# Nanobody substitutions against a CinA family protein

The target is a CinA family protein from Acholeplasma, and the sequence shown may be one domain of it.

Target sequence: MKNIVEILIEKKLTLSCAESITGGNLIGTLIKIPNASLVIKESFVVYSDEAKHEILNIPLEVIEKNGVVSREVARFMAKNLHEKTHADIAISTTGYASGNFPHHAYVGIYYQGEIFLYHKDFNENQSREQNIEELVQYIITLLPEIIV

Starting nanobody sequence: QVQLVESGGGLVQAGDSLRLSCAASGRTSSGRTTGWFRQALGKEREFVAVILRINDNTYYTDSVKGRFTISRDNAKNTVYLQMNSLKPEDTAVYYCARLRRGGDPLSRDPSAYAYWGQGTQVTVSS

Predicted structure:
Amino acid sequence: MKNIVEILIEKKLTLSCAESITGGNLIGTLIKIPNASLVIKESFVVYSDEAKHEILNIPLEVIEKNGVVSREVARFMAKNLHEKTHADIAISTTGYASGNFPHHAYVGIYYQGEIFLYHKDFNENQSREQNIEELVQYIITLLPEIIV
Amino acid sequence: QVQLVESGGGLVQAGDSLRLSCAASGRTSSGRTTGWFRQALGKEREFVAVILRINDNTYYTDSVKGRFTISRDNAKNTVYLQMNSLKPEDTAVYYCARLRRGGDPLSRDPSAYAYWGQGTQVTVSS
């Protein structure tokens, strides 16, 4: 069974990440796979509303209107990451891993002019660290289903 | 187009085993994420098991864990559901389905699946 990096190499695809909730753990997991440097482009940790605006050019009114943890913010993050990096695949993460809000995340994945959007709820009995790790692994399961 | 054909259903006694097959034909990538669902009379279609494209990871609904095993033979383009220790509540029409492009392989929702077989009846008598 081919790993995700082997699939990307075979299809001559590049990948970038814009990480909020995952904080660099997504790209950090991917780079542990051999030959990742052949497919990984620049990625960004956008761990504040201002970072999303300044680095990814997301309008502050979009964040204010929809909330920073939302389907629409995840969409804009993935779209604008693609425009910034020209990566074939652009992945965004935004969510709440702990705290007083419902624990959940949105994932955006740009590929070939389309943005796929996903929502994941976390089990209340899991720690912040477990939620972040589960989200990273969840995203890795999504990629092969998009680039078929 | 891909076509999925289930086989291996039948009438059995509680405690018996059956193996269902899901053969895929047509223009499709080998090794696609494939799930089994079932629909009992008067109930909605429910998730049973899935085998993922990546690493052949498998997931099961709670009521079948330890009794059912999903597996794949890529050479035959076939997915299997081995059903052991069958119970009357396992009685249903069993469907295999292929995840739609970009579908969430962990959602367990039938709406994430695009291509469906016609189903095979499994009846477990007490």

Every structure and every verdict on binding here is computed, not measured. Residues are numbered sequentially along each chain, not by an antibody scheme.

## T33N/I54F/P105Q

The first trial changes three binder loops at once. In the starting nanobody, Thr33 in CDR1 hydrogen-bonds to target Glu145, Ile54 in CDR2 rests against target Pro144, and Pro105 in CDR3 sits against target Thr141 and Glu145.

If T33N/I54F/P105Q is made, the binder is predicted to bind the target far worse. The model gives no dependable placement for the new side chains, so their contacts cannot be read. Nor can the loss be pinned on any one of the three. The starting sequence remains the parent sequence.

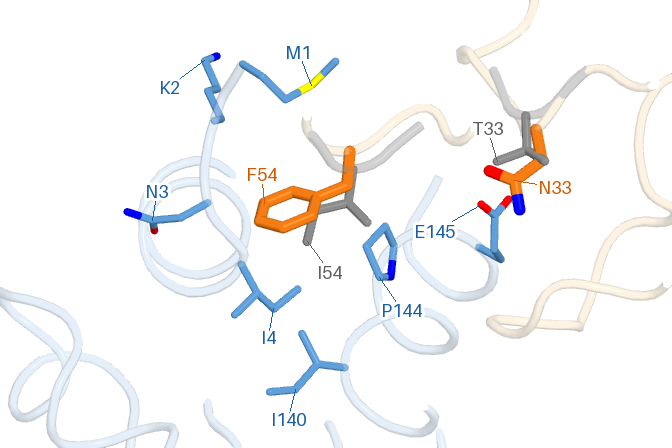
Close-up of T33N and I54F, with the variant laid onto the earlier design's pose: old side chains gray, new ones orange, and target residues, including Ile4, Ile140, Pro144 and Glu145, blue. Each close-up shows one of several predicted models, with close polar atoms joined by dashes; the description keeps to bonds found in a majority of the models.

## G102V

Gly102 lies in CDR3, where its backbone hydrogen-bonds to target Tyr118 and, backbone to backbone, to target Glu145. This substitution gives it a branched side chain.

Should G102V be made, recognition of the target is predicted to deteriorate badly. The variant's pose is too uncertain to show what replaces those bonds. A likely reason is bulk: glycine has no side chain, and valine may not fit where the backbone runs this close to the target. The parent sequence is unchanged.

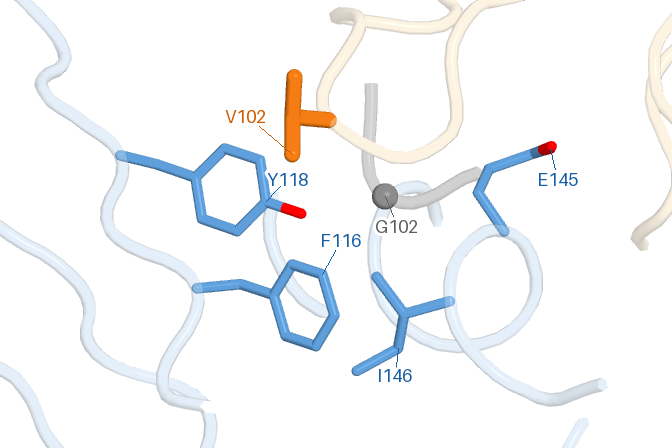
Close-up of G102V beside target residues Phe116, Tyr118, Glu145 and Ile146.

## L99M

Leu99, also in CDR3, packs against target Glu145. Methionine is similar in size and also nonpolar, but unbranched and more flexible.

When L99M is applied, contact with the target is predicted to persist at about the same strength. Met99 still packs against Glu145. Nearby, binder Arg53 shifts from target Val148 to Pro144, and binder Ile54 picks up target Ile4. The likely reason for the even result is that one greasy side chain replaces another of similar size. With no gain, L99M is not carried forward.

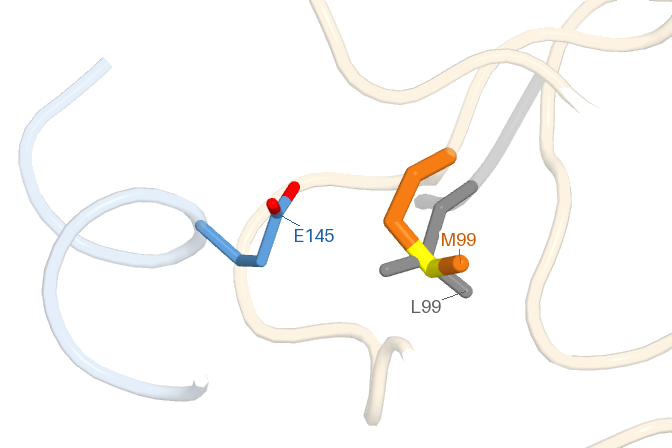
Close-up of L99M beside target residue Glu145.

## L52R

Leu52 in CDR2 packs against target Thr141. The substitution puts a long, positively charged side chain there.

With L52R, the association of this binder with the target is predicted to deteriorate. Arg52 makes no lasting contact with the target. Its neighbors partly compensate: binder Arg53 packs on target Pro144 and its side chain hydrogen-bonds to the backbone of Ile147, though it leaves Val148, while binder Ile54 reaches Thr141. The probable problem is that a charged side chain gives up leucine's nonpolar contact and finds no partner of its own. The parent sequence stays as it was.

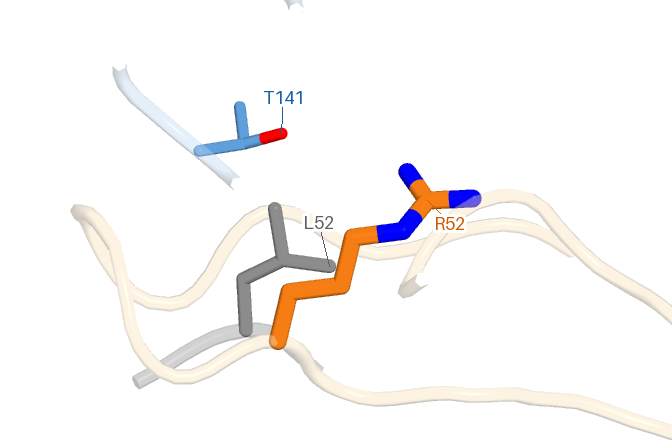
Close-up of L52R beside target residue Thr141.

## R32H/N55S/D104S

This trial again spans three loops. Arg32 in CDR1 packs on target Val148, Asn55 in CDR2 only grazes target Met1, and Asp104 in CDR3 packs on target Tyr118 and Tyr138 while also hydrogen-bonding to Tyr138.

For the R32H/N55S/D104S variant, predicted affinity for the target falls far below that of the parent sequence. No reliable pose emerges for the replacements. Losing the bond from Asp104 may contribute, since serine is shorter and uncharged, but the trial cannot separate the three substitutions. None is kept.

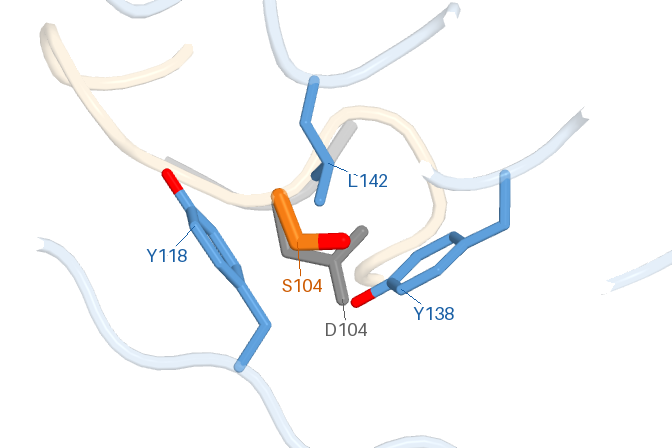
Close-up of D104S, with the variant laid onto the earlier design's pose, beside target residues Tyr118, Tyr138 and Leu142.

## I54F/D56G/P105F

Here two aromatic side chains enter together. Before the change, binder Ile54 packs on target Pro144, Asp56 in CDR2 lightly brushes target Met1, and Pro105 packs on target Thr141 and Glu145.

If I54F/D56G/P105F is made, the binder is predicted to bind the target better. Phe54 now packs on target Asn3, Ile4, Ile7 and Pro144, and Phe105 on target Tyr138, Thr141 and Leu142. Gly56 has no lasting contact. Elsewhere, binder Thr33 packs on Glu145 and Arg101 on Ile146, while Arg53 loses its hydrogen bond to the backbone of Pro144. The broad aromatic rings probably cover more of this largely nonpolar surface, though the shares of the three substitutions remain unknown. All three are carried forward into a new parent sequence.

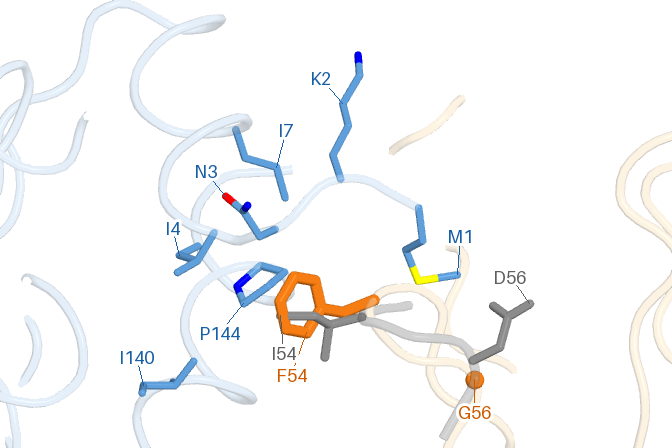
Close-up of I54F and D56G beside target residues including Asn3, Ile4, Ile7, Ile140 and Pro144.

## F54D

Phe54, now part of the parent sequence, packs on target Asn3, Ile4, Ile7 and Pro144. This single substitution replaces its ring with a short, negatively charged side chain.

Should F54D be made, recognition of the target is predicted to deteriorate severely. Asp54 has no trustworthy modelled position. The likely reason is that a charge is poorly suited to a site lined by isoleucines and a proline. Phe54 stays.

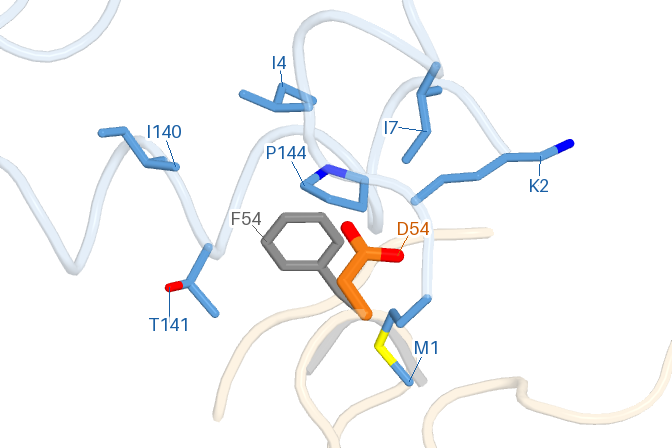
Close-up of F54D, with the variant laid onto the earlier design's pose, beside target residues including Ile4, Ile7, Ile140, Thr141 and Pro144.

## N55S

Asn55 sits next to Phe54 and makes only slight contact with target Met1 and Thr141. Serine is also polar, but smaller.

When N55S is applied, contact with the target is predicted to weaken greatly. Ser55 keeps a slight touch on Thr141 and loses Met1. Farther away, binder Leu99 no longer packs on Glu145, Arg101 loses a salt bridge with target Glu114, and Asp104 stops packing on Tyr138. Serine's shorter reach may matter, but the local contacts alone do not explain so large a drop. Asn55 stays.

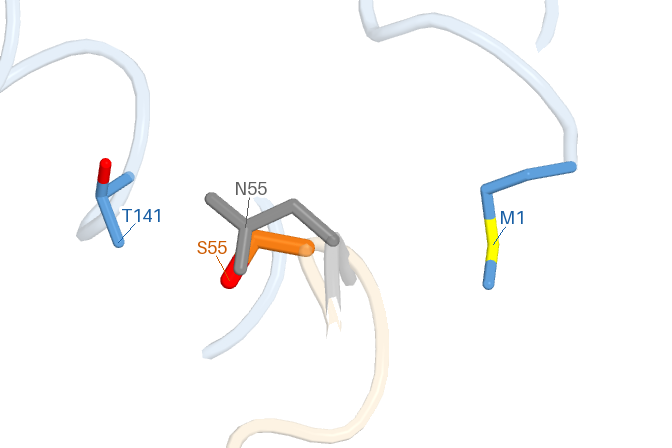
Close-up of N55S beside target residues Met1 and Thr141.

## R53I

Arg53 in CDR2 has only a faint contact with target Glu145 in the current parent sequence. Isoleucine removes the positive charge and adds a branched, nonpolar side chain.

With R53I, the association of this binder with the target is predicted to deteriorate sharply. The variant's contacts cannot be read with confidence, and so slight an original contact does not account for the size of the loss. Arg53 remains for now.

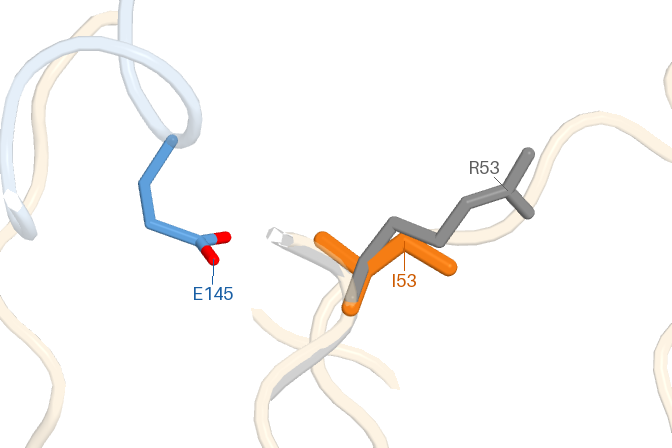
Close-up of R53I, with the variant laid onto the earlier design's pose, beside target residue Glu145.

## L52V

Position 52 returns, this time with a modest trim from leucine to valine. Leu52 now makes only light contact with target Thr141.

For the L52V variant, predicted affinity for the target rises above that of the parent sequence. Val52 lightly touches both Thr141 and Glu145. Around it, the Arg53 side chain hydrogen-bonds to the backbone of Pro144 and packs on Glu145, and Phe54 gains Ile140 but gives up Asn3. Thr33 no longer packs on Glu145. The smaller nonpolar side chain may let the loop settle more favorably. L52V joins the parent sequence.

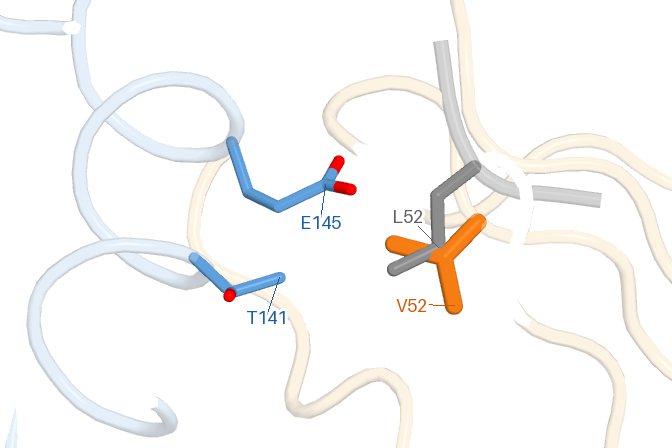
Close-up of L52V beside target residues Thr141 and Glu145.

## R101L

Arg101 in CDR3 forms a salt bridge with target Glu114, hydrogen-bonds through its side chain to the backbone of Ile146, and packs on Ile146 and Val148. Leucine can offer nonpolar contact only.

If R101L is made, the binder is predicted to bind the target far worse. No dependable pose is available for Leu101. The plausible reason is that leucine can supply neither the charge nor the hydrogen bond. Arg101 stays.

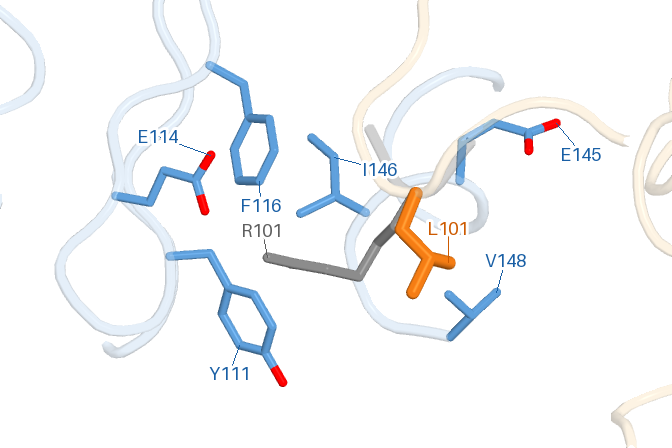
Close-up of R101L, with the variant laid onto the earlier design's pose, beside target residues including Glu114, Glu145, Ile146 and Val148.

## F54K/N55D/L99T

In the parent sequence, Phe54 packs on target Ile7, Ile140, Thr141 and Pro144, Asn55 hydrogen-bonds to Thr141, and Leu99 packs on Glu145. All three change together.

Should F54K/N55D/L99T be made, recognition of the target is predicted to deteriorate drastically. The new side chains have no clear placement. Putting a charged lysine in the nonpolar site of Phe54 is a likely contributor, but the other two substitutions may matter as well. The parent sequence is unchanged.

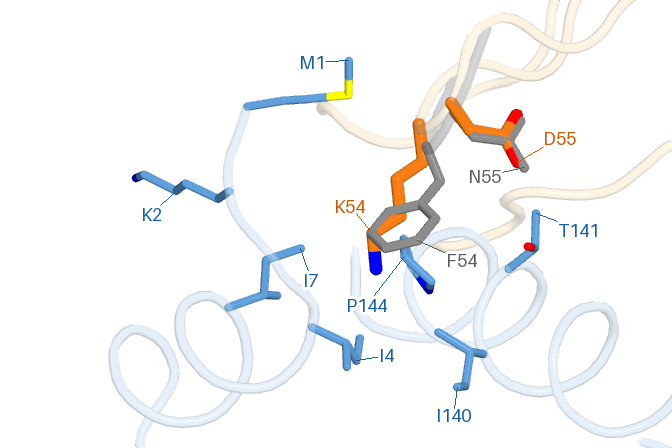
Close-up of F54K and N55D, with the variant laid onto the earlier design's pose, beside target residues including Ile7, Ile140, Thr141 and Pro144.

## R53A

Arg53 now hydrogen-bonds through its side chain to the backbone of target Pro144 and packs on Glu145. Alanine cuts the side chain down to a single methyl group.

When R53A is applied, contact with the target is predicted to strengthen. Yet Ala53 makes only slight contact with Met1 and Glu145, so the listed contacts do not explain the gain. Perhaps a small residue simply suits this part of the loop better than a long one. R53A is carried forward.

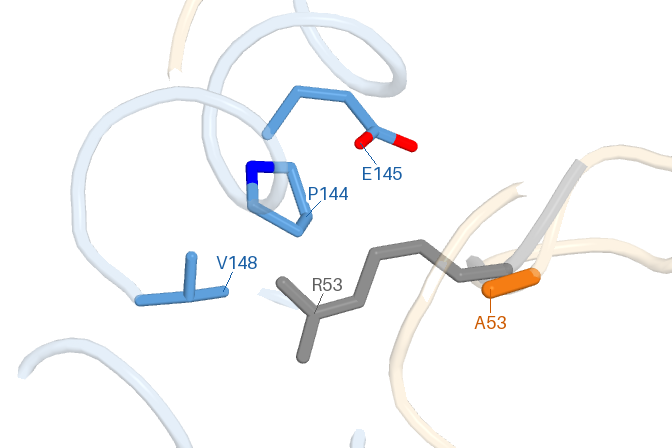
Close-up of R53A beside target residues Pro144, Glu145 and Val148.

## N55Y/R101S/G102V

This trial alters three residues that hydrogen-bond to the target: Asn55 to Thr141, the Arg101 side chain to the backbone of Ile146, and the Gly102 backbone to Tyr118 and the backbone of Glu145.

With N55Y/R101S/G102V, the association of this binder with the target is predicted to deteriorate profoundly. The replacements cannot be placed reliably. G102V was also strongly unfavorable by itself in the starting sequence, so it probably contributes, but the effects of the other two cannot be separated here. None is kept.

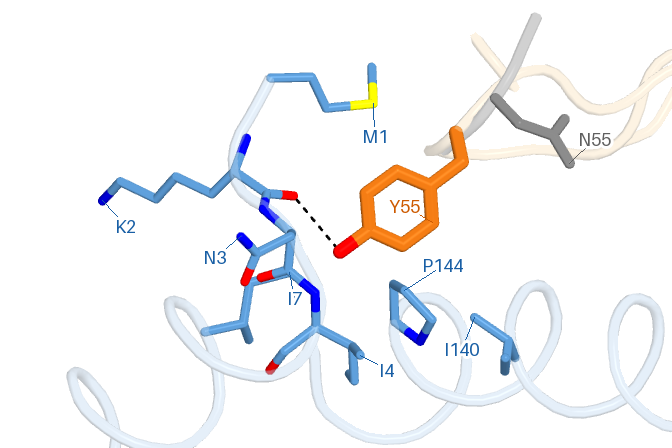
Close-up of N55Y beside target residues including Met1, Asn3, Ile4, Ile7, Ile140 and Pro144.

## F54Y/L99N/R101L

Phe54 packs on target Ile4, Ile7, Ile140, Thr141 and Pro144. Leu99 packs on Glu145, and the Arg101 side chain hydrogen-bonds to the backbone of Ile146.

For the F54Y/L99N/R101L variant, predicted affinity for the target falls far below that of the parent sequence. Its pose is too uncertain to interpret. R101L did similar harm alone in an earlier parent sequence, which makes it a probable contributor. Whether tyrosine could work at position 54 by itself stays open. The parent sequence holds.

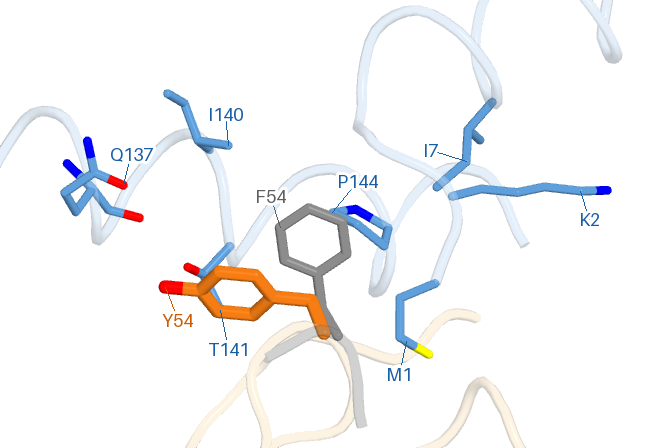
Close-up of F54Y, with the variant laid onto the earlier design's pose, beside target residues including Ile7, Gln137, Ile140, Thr141 and Pro144.

## F54L

This trial tests position 54 alone. Phe54 touches target Ile4, Ile7, Ile140, Thr141 and Pro144, and leucine keeps the nonpolar character without the ring.

If F54L is made, the binder is predicted to bind the target much worse. Leu54 still packs on Ile140, Thr141 and Pro144 but loses Ile4 and Ile7. The likely reason is that leucine is too small to cover the whole patch. Phe54 stays.

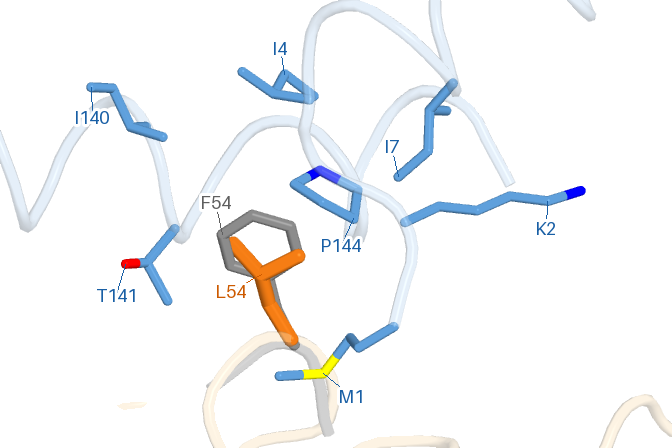
Close-up of F54L beside target residues including Ile4, Ile7, Ile140, Thr141 and Pro144.

## F54I/R101F/G103E

Phe54 and Arg101 start with the contacts just described for the parent sequence, while Gly103 in CDR3 lightly touches target Tyr118, Leu142 and Glu145.

Should F54I/R101F/G103E be made, recognition of the target is predicted to deteriorate very strongly. No trustworthy contacts can be read for the new residues. Phenylalanine at 101 lacks arginine's charge, and glutamate at 103 brings a negative charge near target Glu145; either could hurt, but the trial does not separate them. The parent sequence stands.

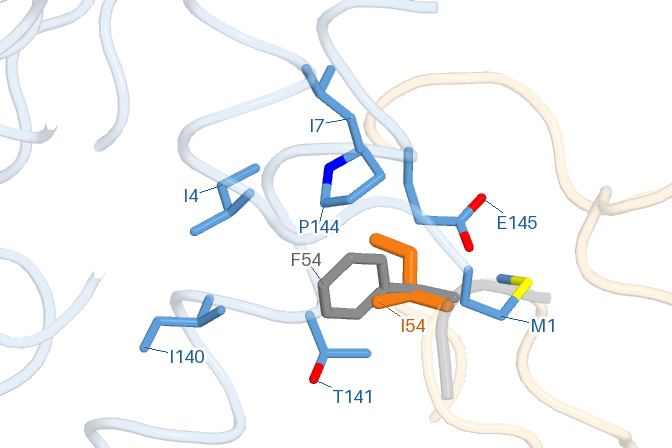
Close-up of F54I, with the variant laid onto the earlier design's pose, beside target residues including Ile4, Ile7, Ile140, Thr141 and Pro144.

## The best design

The best design overall carries L52V, R53A, I54F, D56G and P105F, and is predicted to bind far better than the starting nanobody.

Final nanobody sequence: QVQLVESGGGLVQAGDSLRLSCAASGRTSSGRTTGWFRQALGKEREFVAVIVAFNGNTYYTDSVKGRFTISRDNAKNTVYLQMNSLKPEDTAVYYCARLRRGGDFLSRDPSAYAYWGQGTQVTVSS

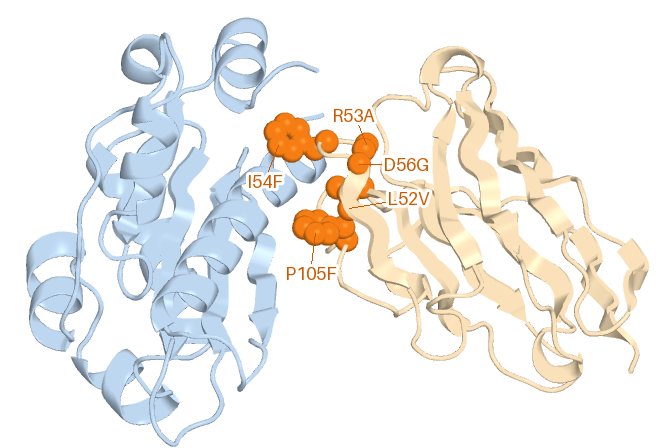
The whole final complex, with the target pale blue, the binder pale orange, and side chains that differ from the start shown as orange spheres.

## What this target wants from a binder

The predictions favor a large aromatic residue at binder position 54, set against target Ile4, Ile7, Ile140, Thr141 and Pro144. Phenylalanine is the best choice tried. Leucine and aspartate each fail there alone, in the computed ranking; lysine, tyrosine and isoleucine were tested in that setting only alongside other changes. Phenylalanine at 105 looks useful against Tyr138, Thr141 and Leu142, but it arrived with two other substitutions.

Beside that patch, the predictions favor small side chains: valine at 52 and alanine at 53. Arginine at 52 and isoleucine at 53 are both disfavored, so being nonpolar is not enough at 53. Asparagine is worth keeping at 55, where even serine is predicted to cost a great deal.

In CDR3, the predictions favor arginine at 101, with its side chain bonded to the backbone of Ile146, and glycine at 102, with its backbone bonded to Tyr118 and Glu145. Position 99 accepts leucine or methionine about equally; its polar replacements were tried only in combinations. Asp104 and Thr33 also hydrogen-bond to the target, to Tyr138 and Glu145 respectively, and are sensible to keep, though neither was tested alone.

The main things to avoid are charge at position 54, bulk at 102, and loss of the arginine at 101.